# Nanobody design against a bacterial phosphoesterase

A loop proline, followed by a phenylalanine and a second proline, is the landmark of this site on a bacterial phosphoesterase. The binder is a nanobody (VHH). All structures and binding effects described here are predicted by computation, not measured in a laboratory.

Target sequence: MKKLAVISDIHDNLANLDKALQYILKKTEVNYLIFTGDGQSFEVWQKIDQLPFPTFGAIGNADVTLVDRLKDLKNIKIFDPLGKIEIANRKIIFNHYPDIVKQALNSTEKKYDLALHGHTHQPWEEYYQGTRILNPGNIANLLYSPSFALIDLDDMKSKLIFLNEI

Starting nanobody: QVQLQESGGGLVQAGGSLRLSCAASGTTFRFFYAGWYRQAPGKERELVAGINYSGNTNYADSVKSRFTISRDNAKNTVYLQMNSLKPEDTAVYYCAAESDDSPGREYWGQGTQVTVSS

Computed backbone of the complex, before any changes:
Amino acid sequence: MKKLAVISDIHDNLANLDKALQYILKKTEVNYLIFTGDGQSFEVWQKIDQLPFPTFGAIGNADVTLVDRLKDLKNIKIFDPLGKIEIANRKIIFNHYPDIVKQALNSTEKKYDLALHGHTHQPWEEYYQGTRILNPGNIANLLYSPSFALIDLDDMKSKLIFLNEI
Amino acid sequence: QVQLQESGGGLVQAGGSLRLSCAASGTTFRFFYAGWYRQAPGKERELVAGINYSGNTNYADSVKSRFTISRDNAKNTVYLQMNSLKPEDTAVYYCAAESDDSPGREYWGQGTQVTVSS
Repeated sequence: MKKLAVISDIHDNLANLDKALQYILKKTEVNYLIFTGDGQSFEVWQKIDQLPFPTFGAIGNADVTLVDRLKDLKNIKIFDPLGKIEIANRKIIFNHYPDIVKQALNSTEKKYDLALHGHTHQPWEEYYQGTRILNPGNIANLLYSPSFALIDLDDMKSKLIFLNEI
Repeated sequence: QVQLQESGGGLVQAGGSLRLSCAASGTTFRFFYAGWYRQAPGKERELVAGINYSGNTNYADSVKSRFTISRDNAKNTVYLQMNSLKPEDTAVYYCAAESDDSPGREYWGQGTQVTVSS
């Protein structure tokens, strides 16, 4: 059984990030994490970099000034312009922007099990050309209540976790 | 081409200790993220301990304080020190790891039997 956590749009809200990570580390058996961008501060990225399981990231619009510093991180694998990974036999693409994800789906005949993005801060799920696209919402508590997603990679079922309910 | 190989398993009395080692054979594989898993007969495989490249760790509640995962990046080796062993620790122990140059690609060893007698 393999589980994926998806977080996005933290915007330097370290308190909410700590709450989400504590839940992930103590209340779930997560094996992987994908961060779809907008940490905004180096400290956010440092905290995510310390996770003891495979962690993958995308650059968001709020991270542009950090790119040179992010090269110092030792563990997280950061993808630009497009994340492409295969974990637990699931093919996943991700980027901070929903339009970049859709462009990638338009330009390939390869099927993906899941596509992930952030940017809009809204928890969201849709099917596009046979691939599920999912936004975990935002950790920051901007525009929408703060949330993240848990995905069971065996059956691809997802659960949205709201920070005010944990 | 990459093969992970566990060693250090065996039979030990309750209260005893074992140290498992995981090494890669073949090419230029380098451990990045790594972990130890175990599977008892009739049970699902479960995570025992994980470690990232920098040495940050996590542990299953059932082994916390008794087991220690560690790594030696210079020797390209990952270890599991198991102390205060209990009969319920009896299982096949597997090393699993990600390579530095193939993010997301997971490699597994063939497993080593650990048997703890009462």

Numbering runs sequentially along each chain and follows no antibody scheme. Initially, the binder's CDR1 and CDR2 meet the target's P52 loop and N75, while CDR3 reaches target K77 and F79. Each step mutates the parent sequence, meaning the best design so far, and is compared with it.

## 1. R105Q

R105Q leaves predicted affinity essentially unchanged. This CDR3 position only grazes target E86 as either arginine or glutamine, so its positive charge seems to contribute little here. Elsewhere, binder Y37 gains a hydrogen bond to target N31 and binder W108 meets target K2, without evident benefit. The parent sequence stays.

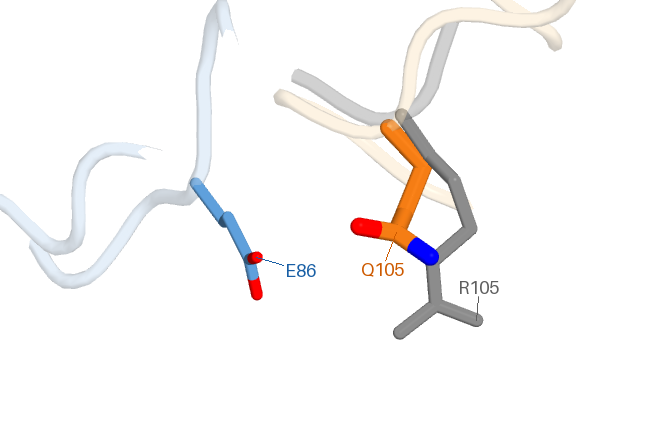
R105Q beside target E86, with the old side chain gray, the new one orange and target residues blue. Only one of the repeated predictions is pictured each time, with dashes for its possible hydrogen bonds; the text goes by what most predictions agree on, which may be fewer bonds.

## 2. Y33F+G50T+N58D+D100E

Y33F+G50T+N58D+D100E greatly underperforms in silico, yields no reliable pose and is dropped. Y33F removes the CDR1 hydroxyl, the likely hydrogen-bond donor to the target's N75 backbone. G50T and N58D add bulk and charge in CDR2 near target P52, and D100E lengthens the CDR3 acid paired with target K77. Any of these could be responsible.

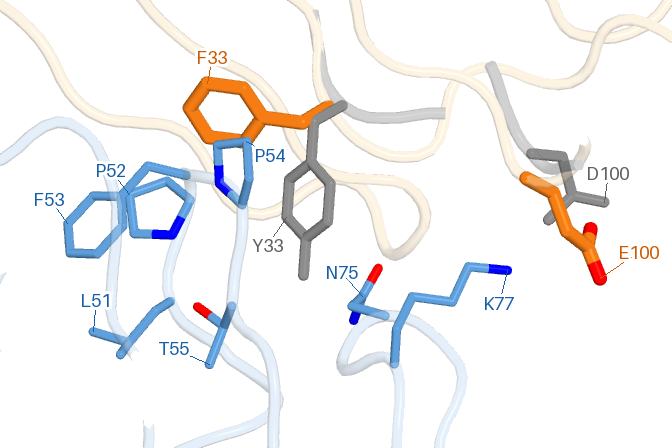
Y33F and D100E laid onto the parent's pose, near target P52, P54, N75 and K77.

## 3. G50M+N52V

With G50M+N52V, predicted affinity decreases sharply, and the placement becomes uncertain. In the parent sequence, which is kept, binder N52 hydrogen-bonds to the backbone of target Q50 and L51. A valine side chain cannot do that, and methionine may crowd the neighboring CDR2 position.

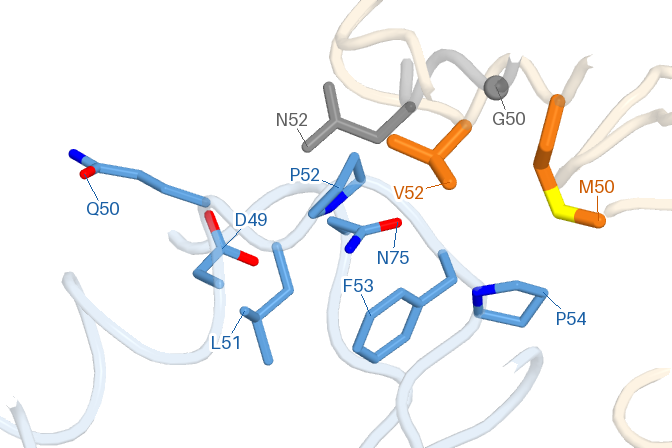
N52V and G50M beside target Q50, L51, P52 and N75.

## 4. D100N

D100N is a poorer predicted binder and is not retained. Asparagine keeps the backbone hydrogen bond from CDR3 to target K77 but loses the salt bridge. Because the two side chains are nearly the same shape, the negative charge is probably what matters.

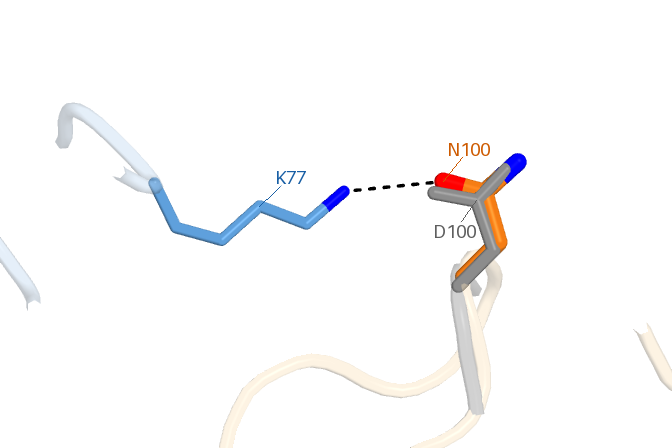
D100N next to target K77.

## 5. N56G+N58L

N56G+N58L is expected to be a much weaker binder and is set aside without a dependable pose. The two CDR2 asparagines rest against target Q50 and P52, respectively. Glycine gives up the first side chain and may loosen the loop, while branched leucine may fit poorly in place of the second.

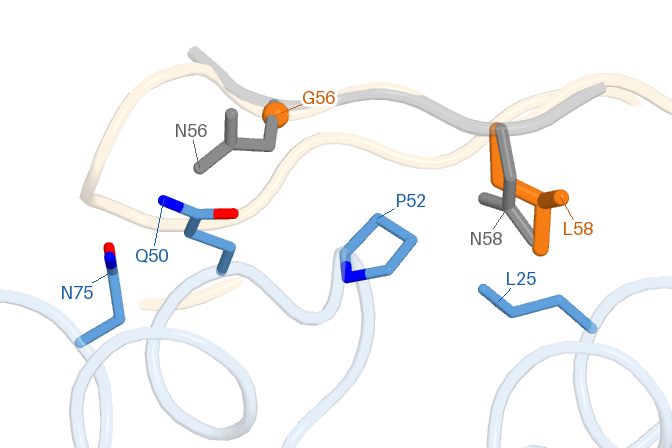
N58L and N56G overlaid on the parent's pose, with target Q50, P52 and N75.

## 6. D100Q+G104D

D100Q+G104D is predicted to diminish binding severely, leaving the pose unresolved. Glutamine removes the charge that pairs with target K77, as in step 4. Aspartate puts an acid where CDR3 skims target F56, E86 and I87, a plausibly unfavorable mix of hydrophobic groups and like charge. Neither mutation is kept.

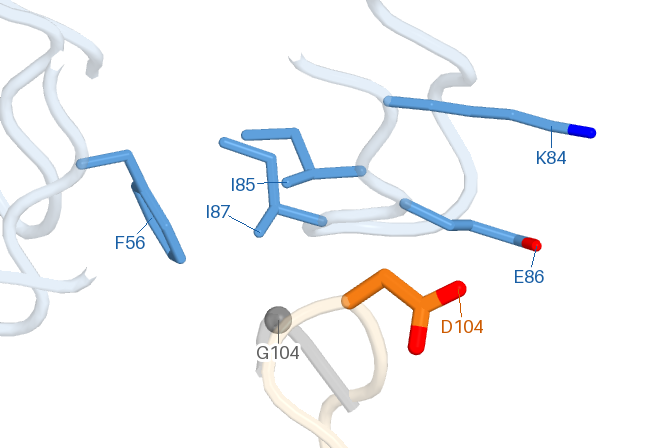
G104D near target F56, E86 and I87.

## 7. G50F+N52D+T57S+N58H

G50F+N52D+T57S+N58H is a far poorer predicted binder, so the parent sequence stands. All four mutations lie in CDR2 around target P52. The new rings need more room, and aspartate cannot donate hydrogen bonds to the target backbone as asparagine can. With no trustworthy pose, these remain possible explanations only.

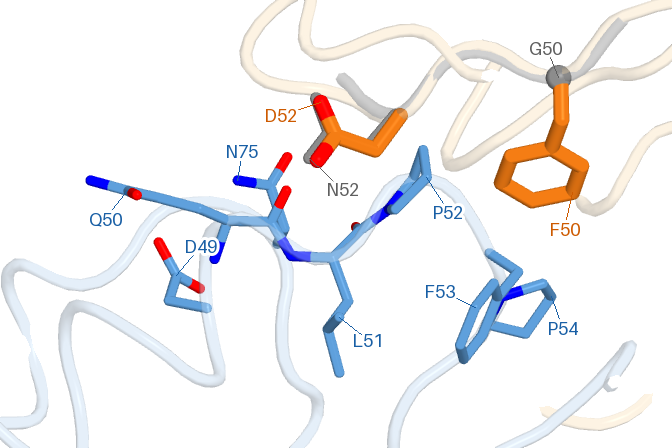
N52D and G50F placed on the parent's pose, beside target Q50, L51 and P52.

## 8. G50V+R105Y

Predicted affinity decreases steeply for G50V+R105Y, which has no convincing pose and is discarded. The original residues only brush target P52 and E86, so lost contacts do not explain the result. Valine may disturb the start of CDR2, although step 1 does not show that binder position 105 tolerates a ring.

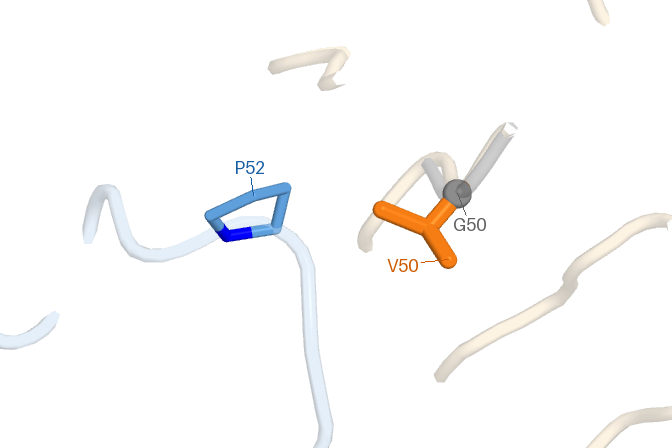
G50V superimposed on the parent's pose near target P52.

## 9. G50P+I51L+S54Y+E106Q

G50P+I51L+S54Y+E106Q underperforms heavily in silico, cannot be placed reliably and goes no further. Proline constrains the CDR2 backbone next to the conservative leucine swap. Tyrosine replaces a small serine that hydrogen-bonds to target N75, and glutamine removes the CDR3 charge paired with target K2. Their effects cannot be separated.

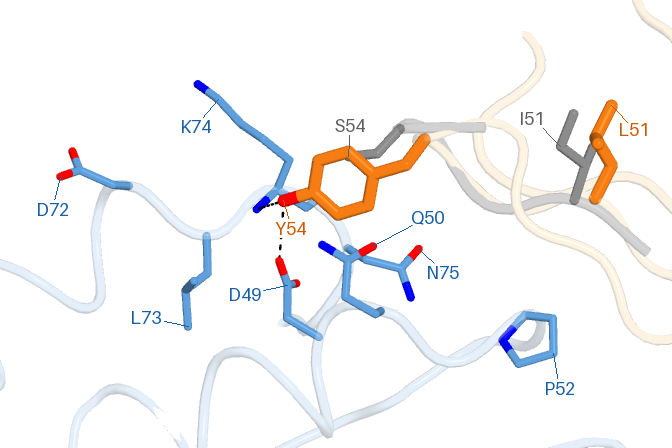
S54Y and I51L near target P52, K74 and N75.

## 10. Y53S+P103Y+G104T+R105T

Y53S+P103Y+G104T+R105T is expected to be a far weaker binder, with its pose in doubt. Binder Y53 bonds to target N75 through its backbone, which serine could preserve. The other mutations replace a proline lying against target K77 and F79 and the two residues after it, possibly reshaping CDR3. The parent sequence is unchanged.

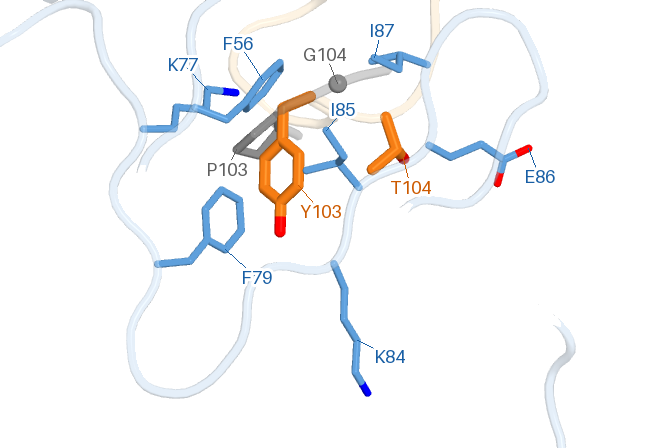
P103Y and G104T among target F56, K77, F79 and E86.

## 11. I51Q

I51Q performs about as well as the parent sequence in silico and does not replace it. Both CDR2 side chains make only marginal contact with target P52. Other changes may offset each other: binder G104 gains a backbone hydrogen bond with target E86, while binder Y33 and N52 lose their bonds to target N75 and Q50, respectively.

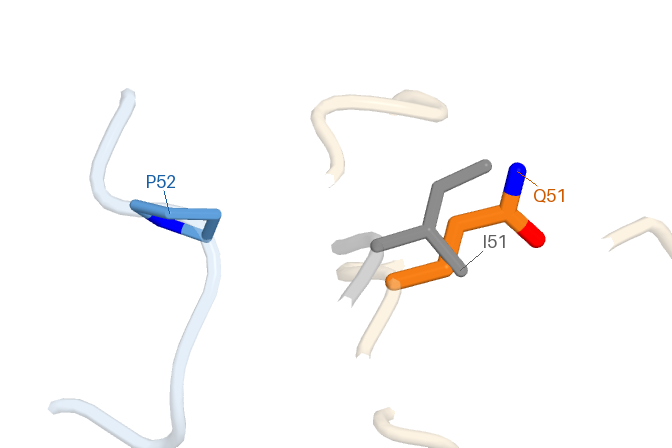
I51Q alongside target P52.

## 12. G50A+Y53I+S54R+P103L

G50A+Y53I+S54R+P103L is predicted to diminish binding greatly and is rejected, with no credible pose. Three mutations alter the CDR2 stretch facing target P52 and N75, including a long, positive arginine in place of a hydrogen-bonding serine. Leucine removes the rigid CDR3 proline beside target F79. No single cause is established.

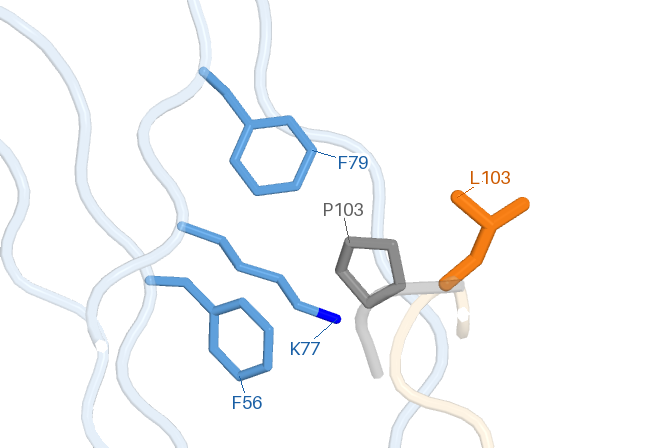
P103L with target F56, K77 and F79.

## 13. F32Y+Y33R

F32Y+Y33R is a much poorer predicted binder, of uncertain placement, and is abandoned. The first CDR1 mutation adds a hydroxyl to a ring touching target N75 and K77. The second trades the ring covering target P52, F53 and P54 for a flexible cation, which probably suits that nonpolar patch badly.

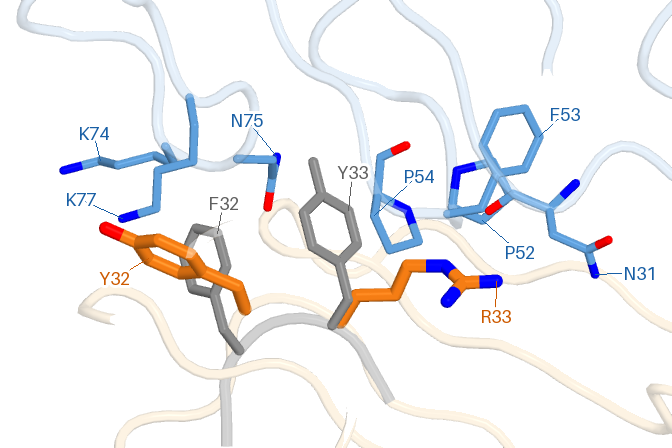
Y33R and F32Y laid onto the parent's pose, near target P52, P54, N75 and K77.

## 14. Y33W+G104A

Y33W+G104A outperforms the parent sequence in silico and replaces it. In CDR1, tryptophan keeps the packing against target F53 and P54 and hydrogen-bonds to the target's P52 backbone instead of N75. Its broad ring and NH donor appear well matched to this loop.

In CDR3, where glycine made little contact, alanine fits against target F56 and I85 and forms backbone hydrogen bonds with target K84 and E86. Binder R105 gains a salt bridge to target E86, though binder N52 loses some contacts. Neither mutation can be credited alone.

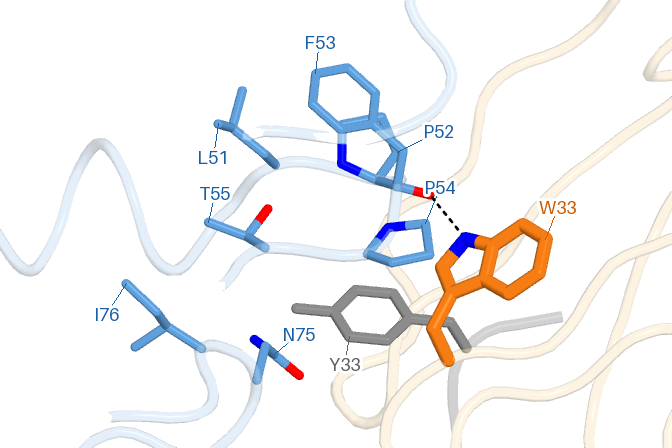
Y33W beside target P52, F53, P54 and N75.

## 15. E98F

E98F is predicted to boost binding and joins the parent sequence. The CDR3 glutamate lay against target P54 alone, whereas phenylalanine also reaches target Y32, F56 and I87. Putting a ring instead of a charge among these aromatic and aliphatic side chains likely explains the gain, despite a lost hydrogen bond from binder E106 to the target's A88 backbone.

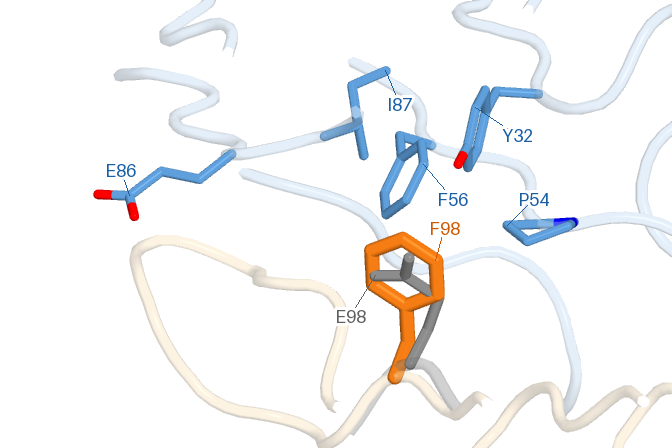
E98F among target Y32, P54, F56 and I87.

## 16. F29D+N58Q+S102D+A104G

With F29D+N58Q+S102D+A104G, predicted affinity increases, and all four mutations are carried forward. The longer CDR2 glutamine keeps contact with target P52 and extends to target F53. Neither new aspartate, in CDR1 or CDR3, contacts the target steadily.

Restoring binder G104 gives up alanine's packing but retains the backbone hydrogen bond with target E86, so the methyl group seems dispensable in this setting. Binder P103 returns to target K77, and binder Y37 loses its hydrogen bond to target K2. The contacts do not single out a cause for the gain.

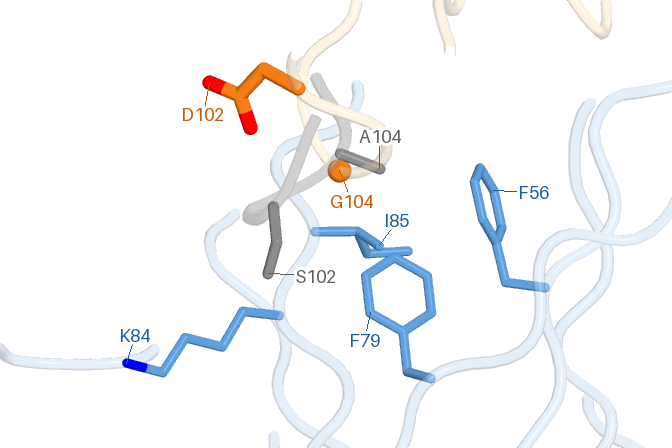
A104G and S102D near target F56, F79, K84 and I85.

## The final design

The best design overall comes from step 16 and carries F29D+Y33W+N58Q+E98F+S102D. It is expected to be a far stronger binder than the starting nanobody, and its interface is modelled with confidence.

Final sequence: QVQLQESGGGLVQAGGSLRLSCAASGTTDRFFWAGWYRQAPGKERELVAGINYSGNTQYADSVKSRFTISRDNAKNTVYLQMNSLKPEDTAVYYCAAFSDDDPGREYWGQGTQVTVSS

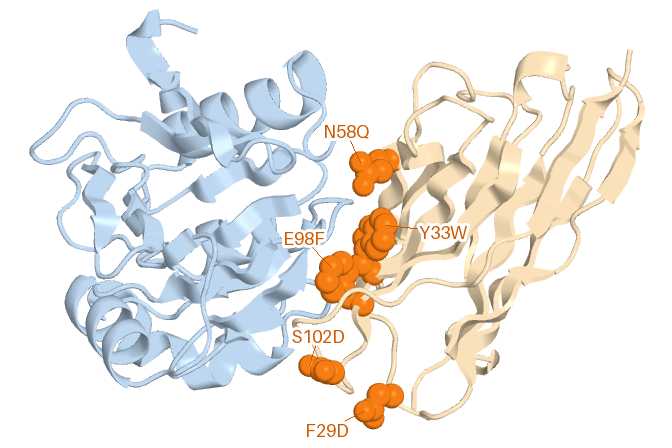
The final complex, with the target pale blue, the binder pale orange and side chains that differ from the start as orange spheres.

## What the target wants

The predictions favor aromatic side chains on the target's nonpolar surface. The clearest case is binder F98 against target Y32, P54, F56 and I87. Binder W33 and Q58 cover the adjoining target P52 loop, although each arrived alongside other mutations.

Around these, the favored design has a negative charge at binder position 100 for target K77, and small polar side chains at binder 52 and 54 for the target's L51 backbone and N75. Binder P103 rests against target K77 and F79, while glycine or alanine at binder 104 allows backbone pairing with target E86. Binder positions 51 and 105 each tolerate glutamine in the starting design.

The predictions argue against neutralizing binder D100. They also suggest caution about replacing binder G50, N52, S54 or P103, or putting a charge at binder 33 or 104. Every such variant fares much worse in silico, but each carries several mutations, so these warnings are less certain.